Minibinder design against a site-specific adenine DNA methyltransferase

The binder covered a largely helical surface of the target, a site-specific DNA methyltransferase (adenine-specific), where exposed leucines, valines and aromatic rings lay among arginines and neighboring loops. The binder itself was a 70-residue minibinder with three helices. All structures and changes in binding described here were computed, and none was checked by experiment.

Target sequence: MGAGSVFLNTDFSRYILADINNDLISLYNIVKLRTEEYVAEARKLFTPENNHPDVYYQFRTEFNQSQDPFRRALLFLYLNRHGYNGLCRYNLRGEFNVPFWSL

Starting binder: MDDDEDDDDEFAAAFSNKDSKKKFIKFLKDLIKLVKKMIKKAPFNPYMRDMFKVLLKKLKKLKKLAEKSQ

Here is the predicted structure of the unmutated complex.
Amino acid sequence: MGAGSVFLNTDFSRYILADINNDLISLYNIVKLRTEEYVAEARKLFTPENNHPDVYYQFRTEFNQSQDPFRRALLFLYLNRHGYNGLCRYNLRGEFNVPFWSL
Amino acid sequence: MDDDEDDDDEFAAAFSNKDSKKKFIKFLKDLIKLVKKMIKKAPFNPYMRDMFKVLLKKLKKLKKLAEKSQ
């Protein structure tokens, strides 16, 4: 029952579809329509010094609280680079919840 | 086989209907294409370019999961 028919991935999939789709659409639009601006801001944000758990969790909190699509798109790229397993994952409250992954 | 360590540990895509699945997969194809362009043409520092390469790998994996979902 667990992995088969009441597959826990089914529960993840319901909220993942709603939340990941919105963030991916926003990322696409920002990168496509505001390419130069996105690159310029990403250079300021994405540095080797920011590959640190304290920075990761601070940015994760900021991402989940931000209402600015541009800022969310910047942080989305960062979080998906440094998060465990690398896949986008959201809880039932729509919050990105991937833990930090070193290396 | 029921609960793993945490309900939030693994991405899996499931869709309310075939049209939503098809639209999501098409969108992922477009996003993958855009990310490939960013990797190829943007004059990034090595760190930022690596971020796009990792994103690309994840998008391809996400697309495969979406194609397999119900």

Each round made one or more swaps in the template, the best design up to that point, and was compared with it.

Round 1 swapped methionine 51 to glutamine in the binder's third helix, which left the predicted hold on the target looser. Met51 had lain against the target's Phe46, Leu77, Tyr78 and Arg81, whereas the variant could not be placed reliably. A polar amide of similar length probably suited this mostly hydrophobic spot poorly.

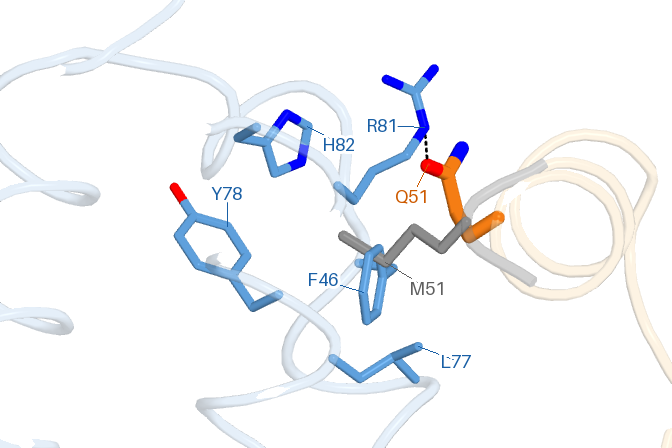
Methionine 51 to glutamine near target Phe46, Leu77, Tyr78 and Arg81, with the old side chain gray, the new one orange and target residues blue. Dashes in these pictures mark polar contacts in a single prediction; the text follows the consensus of the predictions, so the two can differ.

Round 2 swapped methionine 51 to glycine, and predicted binding far surpassed that of the template. Gly51 only grazed target Phe46, Leu77 and Arg81, but the binder resettled, bringing its Met48 against Phe46 and its Asp50 against Arg81. Some contacts were lost, including the hydrogen bond from binder Tyr47 to target His82. Removing the side chain may have let the helix seat better. This variant became the template.

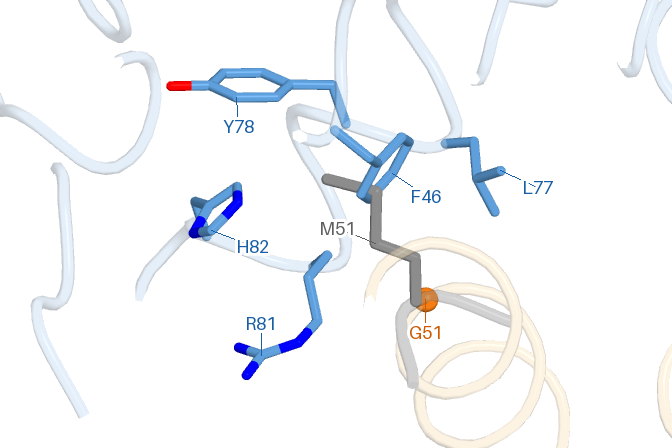
Methionine 51 to glycine near target Phe46, Leu77, Tyr78 and Arg81.

In round 3, after phenylalanine 15 to methionine, predicted affinity was maintained. The ring, on a binder loop, had rested on target Leu17, which methionine only brushed. Close packing there seemed to matter little, and the template kept Phe15.

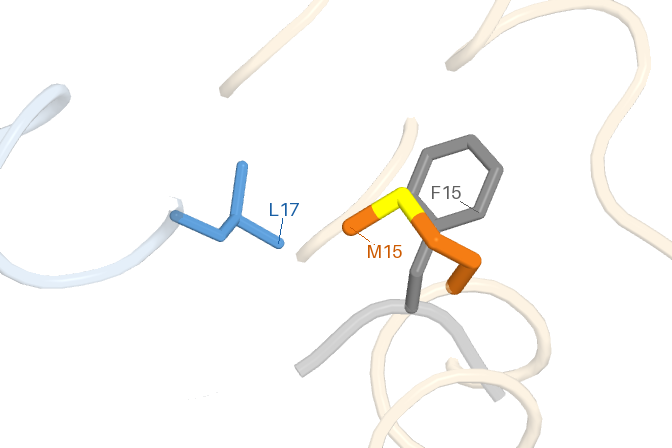
Phenylalanine 15 to methionine beside target Leu17, with the old binder laid onto the new pose.

With round 4's swaps, methionine 38 to tyrosine, aspartate 50 to glutamine and glycine 51 to threonine, the binder was expected to bind far less tightly. The new tyrosine in the second helix kept contact with target Val31 and Thr35, hydrogen bonded to the Thr35 backbone and reached target Tyr38 and Val39. Gln50 lost the salt bridge to target Arg81, while Thr51 hydrogen bonded to that arginine and pressed against Phe46 and Leu77. The lost charge or the renewed bulk at 51 may have outweighed the added contacts, but neither was isolated.

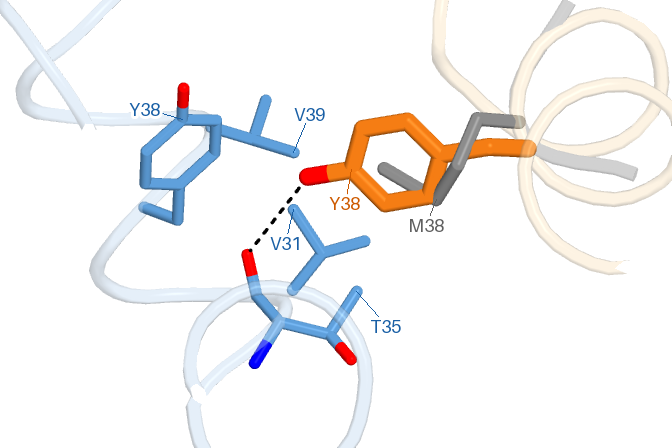
Methionine 38 to tyrosine near target Val31, Thr35, Tyr38 and Val39.

Round 5, leucine 62 to isoleucine in the third helix, left the modelled hold about as it was. Both isomers met target Leu87, and a change in placement brought binder Phe11 to target Ile20. Either hydrophobic shape apparently served, and Leu62 stayed.

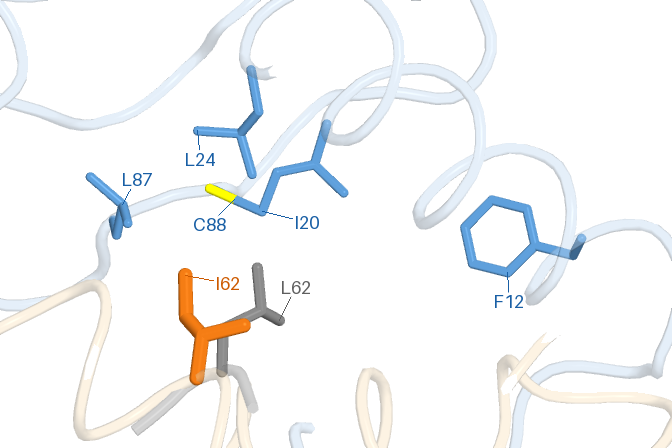
Leucine 62 to isoleucine near target Ile20, Leu24 and Leu87.

Round 6 combined proline 43 to glutamine with aspartate 50 to tryptophan, and predicted binding trailed that of the template. The binder loop lost its backbone hydrogen bond from position 43 to target Arg43, and Trp50 lay against target Arg81 without the salt bridge. The binder also moved, taking its Phe44 off target Val39. Either lost polar interaction could have contributed.

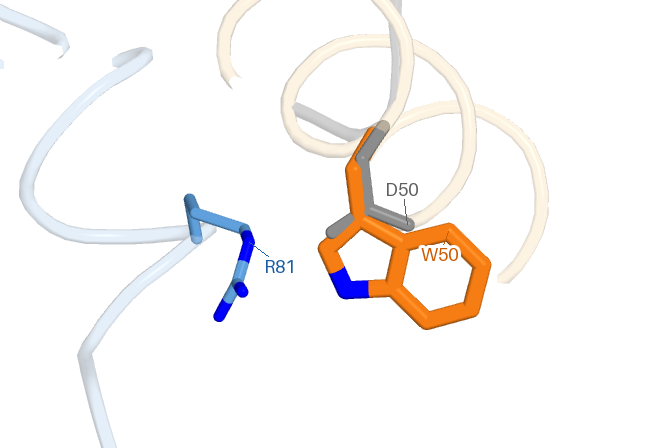
Aspartate 50 to tryptophan beside target Arg81.

In round 7, following phenylalanine 27 to alanine and aspartate 50 to tryptophan, predicted affinity fell sharply. Phe27, in the second helix, had covered target Leu24, Ile25 and Tyr28, and Asp50 had paired with Arg81. No dependable binding arrangement emerged for the variant. Stripping the ring from that hydrophobic patch plausibly hurt, although the tryptophan may have shared the blame.

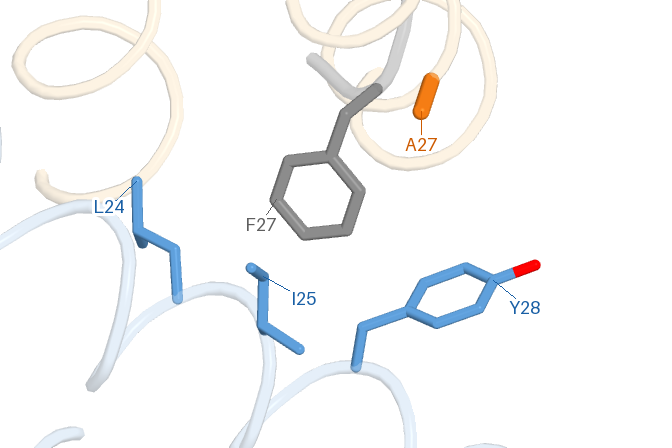
Phenylalanine 27 to alanine near target Leu24, Ile25 and Tyr28, with the variant laid onto the earlier design's pose.

With leucine 65 to alanine and serine 69 to glutamate in round 8, the binder was expected to bind about as tightly. Its position altered, but neither site near the end of the third helix engaged the target consistently before or after. The template was unchanged.

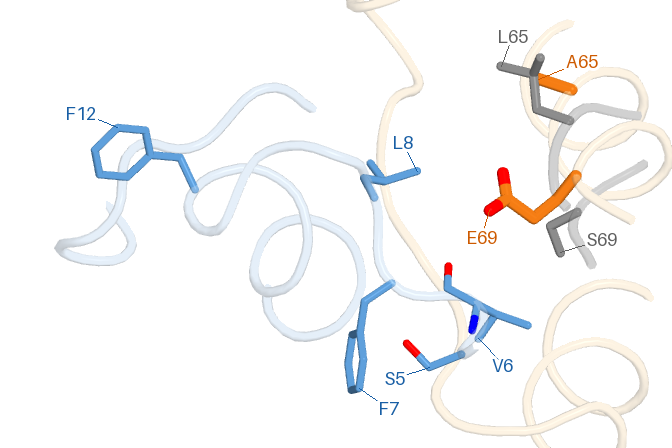
Leucine 65 to alanine and serine 69 to glutamate, shown with target Val6, Phe7, Leu8 and Phe12.

Round 9 swapped aspartate 6 to phenylalanine and methionine 48 to leucine, leaving the predicted hold tighter. Asp6, in the binder's acidic opening loop, had lacked a lasting partner, whereas Phe6 reached target Ile16. As the binder repositioned, Leu48 retained target Ala42 and Phe46 but not methionine's contacts with Val39 and Arg43. The new hydrophobic contact or leucine's more compact shape could explain the gain, and both swaps were carried forward.

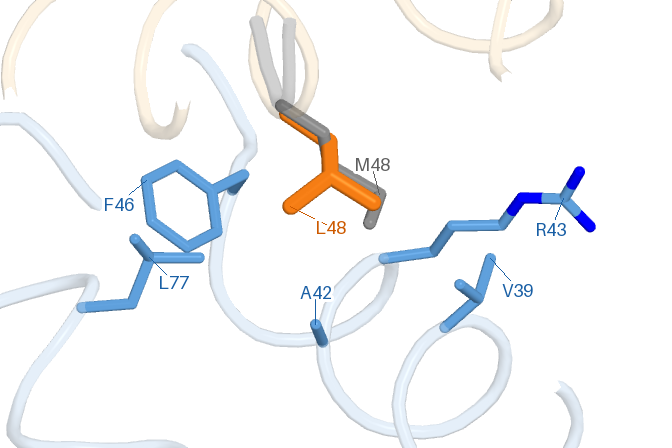
Methionine 48 to leucine near target Val39, Ala42, Arg43 and Phe46.

Round 10 made three swaps, leucine 31 to phenylalanine, alanine 42 to phenylalanine and proline 46 to aspartate, and predicted binding surpassed that of the template. Binder Phe31, in the second helix, added target Leu27 to its contacts with Leu24 and Tyr28. Two previously idle loop positions gained partners, as binder Phe42 met target Val39 and Asp46 formed a salt bridge with target Arg43. The binder shifted, and its Tyr47 regained the hydrogen bond to His82. Each swap matched the local chemistry, though their shares were unknown, and all three entered the template.

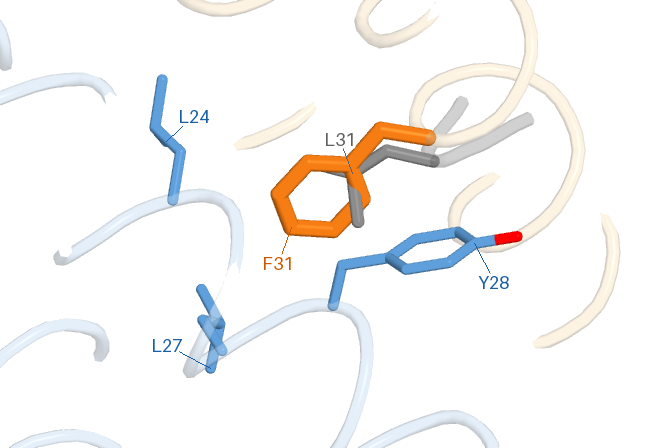
Leucine 31 to phenylalanine near target Leu24, Leu27 and Tyr28.

In round 11, after lysine 41 to arginine at the end of the second helix, computed affinity was maintained. Arginine formed a salt bridge with target Glu36 where lysine had had no regular partner. Such a pair may gain little if exposed to water, and Lys41 was retained.

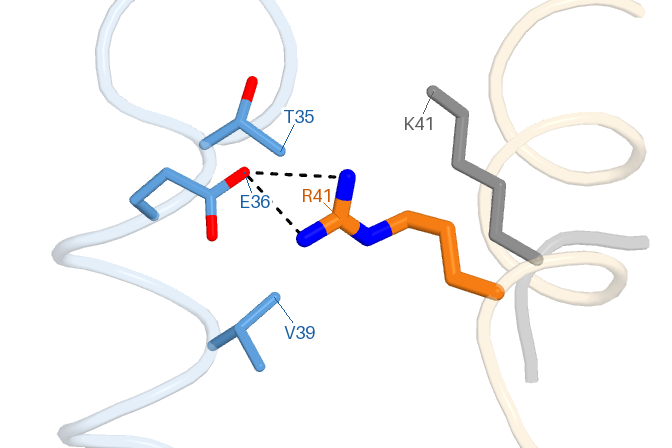
Lysine 41 to arginine near target Thr35, Glu36 and Val39.

With phenylalanine 27 to leucine, leucine 59 to glutamine and leucine 62 to isoleucine in round 12, the binder was expected to bind less tightly. Leu27 of the binder still met target Leu24, Ile25 and Tyr28, Gln59 moved against Leu24, and Ile62 stayed on Leu87. Binder Lys58 lost contact with target Asn80 and Gly86. Since Ile62 alone had been neutral on an earlier template, the smaller side chain at 27 or the polar one at 59 seemed the likelier cause.

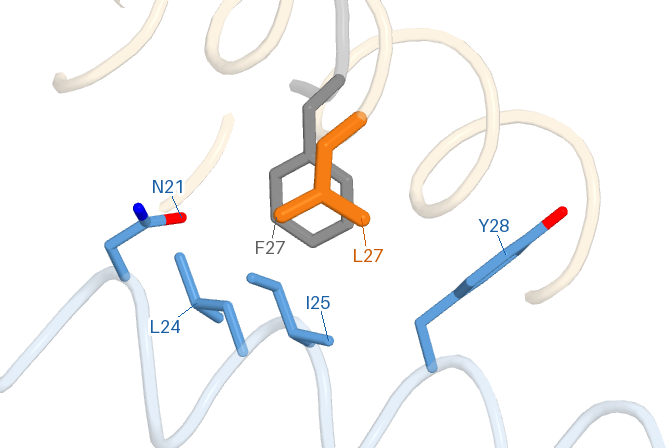
Phenylalanine 27 to leucine near target Leu24, Ile25 and Tyr28.

Round 13, glutamate 10 to alanine in the first helix, left the predicted hold much as it was. The binder moved, trading glutamate's contact with target Leu8 for a backbone hydrogen bond to Ser13. The exchange appeared even, and Glu10 stayed.

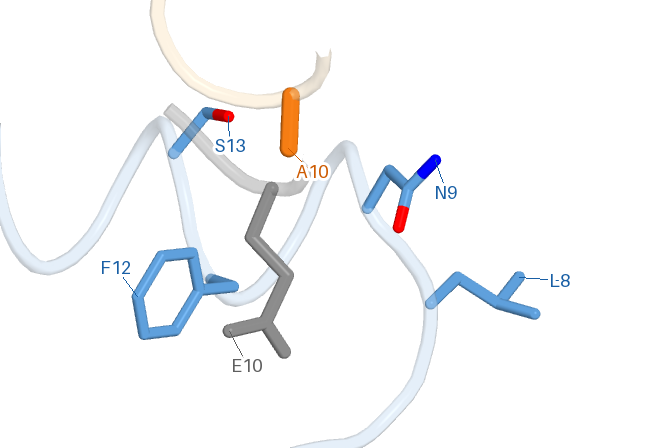
Glutamate 10 to alanine near target Leu8, Phe12 and Ser13.

Round 14 swapped aspartate 4 to threonine and glutamate 5 to lysine, and modelled binding resembled that of the template. Position 4 lost its backbone hydrogen bond to target Arg89, which both new residues only skimmed, while binder Phe6 and Leu65 picked up Leu87. These acidic loop residues seemed dispensable, but the swaps were not kept.

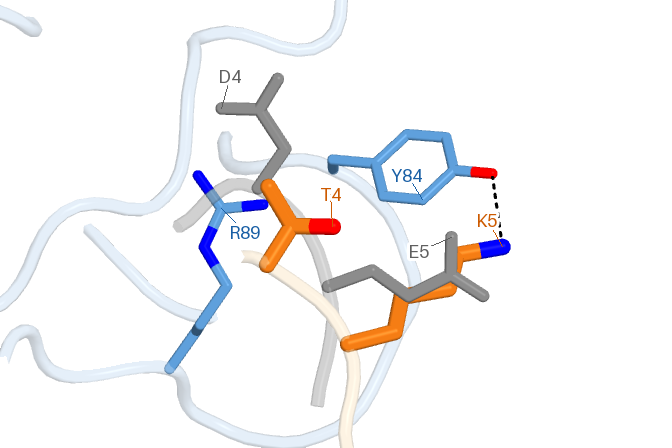
Aspartate 4 to threonine and glutamate 5 to lysine near target Tyr84 and Arg89.

In round 15, following aspartate 3 to lysine, phenylalanine 11 to tyrosine and phenylalanine 15 to tyrosine, predicted affinity held steady. Position 3 remained unengaged. Both tyrosines kept contact with target Leu17, and Tyr11 also reached Ile20 and Leu87. This patch appeared to tolerate hydroxyl groups without rewarding them, and the template stood.

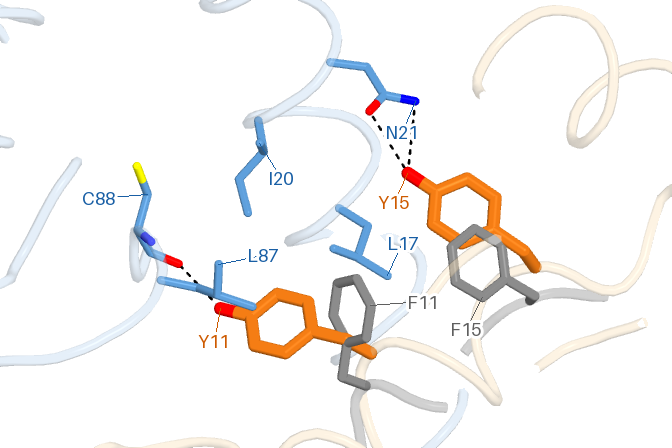
Phenylalanines 11 and 15 to tyrosine near target Leu17, Ile20 and Leu87.

With phenylalanine 27 to tyrosine and phenylalanine 42 to tyrosine in round 16, the binder was expected to bind less tightly. Tyr27 kept its neighbors and hydrogen bonded to the backbone of target Leu24 and Ile25, while Tyr42 moved from target Val39 to Thr35. The displaced binder lost the Asp46 salt bridge to Arg43 and the Tyr47 hydrogen bond to His82. Accommodating either hydroxyl may have cost more than the new bonds returned.

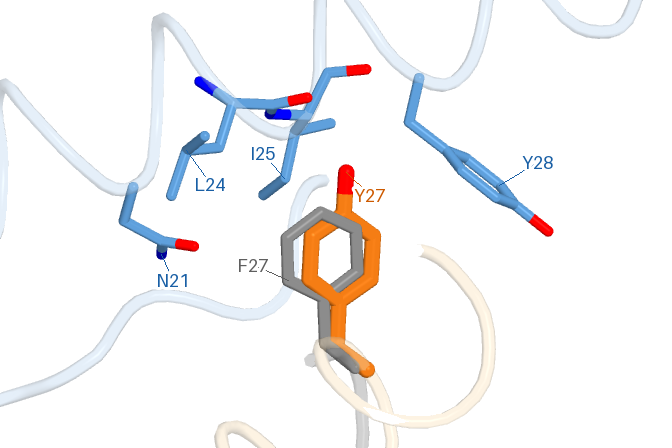
Phenylalanine 27 to tyrosine near target Leu24, Ile25 and Tyr28.

Round 17 swapped alanine 13 to asparagine and alanine 14 to tyrosine in the first helix, leaving the predicted hold about the same. Position 13 stayed clear of the target. As the binder adjusted, Tyr14 kept target Leu17 and exchanged Ser13 for Arg14. The extra bulk brought no evident benefit, and neither swap was adopted.

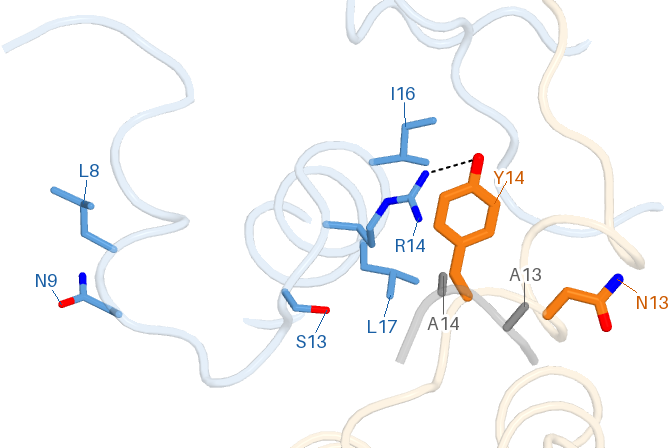
Alanine 13 to asparagine and alanine 14 to tyrosine near target Ser13, Arg14 and Leu17.

The best design overall came from round 10, carrying Phe6, Phe31, Phe42, Asp46, Leu48 and Gly51. It had a confidently modelled interface and was predicted to bind far better than the start.

Final binder: MDDDEFDDDEFAAAFSNKDSKKKFIKFLKDFIKLVKKMIKKFPFNDYLRDGFKVLLKKLKKLKKLAEKSQ

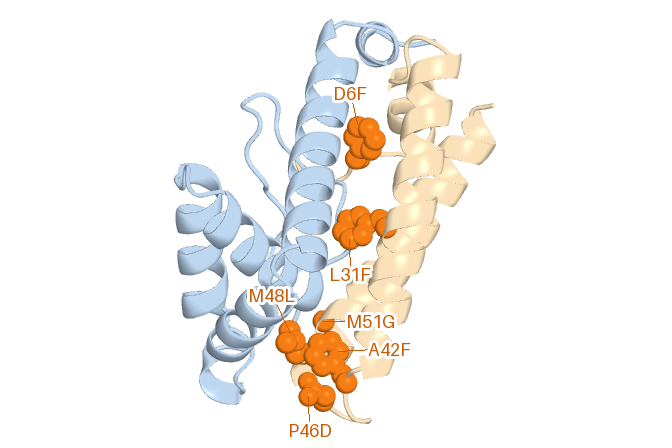
The final complex, with the target pale blue, the binder pale orange and side chains that differ from the start as orange spheres.

The predictions favored hydrophobic coverage of the target's helices, with binder Phe27 and Phe31 over the Leu24 and Tyr28 patch, Phe42 on Val39, Leu48 by Ala42 and Phe46, and Phe6 on Ile16. Binder Leu34, Phe52 and Leu55 extended that coverage but were never varied. The clearest single preference was for glycine at binder position 51, facing target Phe46, Leu77 and Arg81. Aspartates at 46 and 50, near target Arg43 and Arg81, and Tyr47 at His82 supplied the favored polar chemistry, although none was tested alone.

The predictions argued against larger side chains at 51 and, from combined swaps only, against replacing Phe27 or removing the charge at 50. Changes in the first helix and near the C-terminus made little difference, and an added hydrogen bond or salt bridge did not in itself ensure better predicted binding.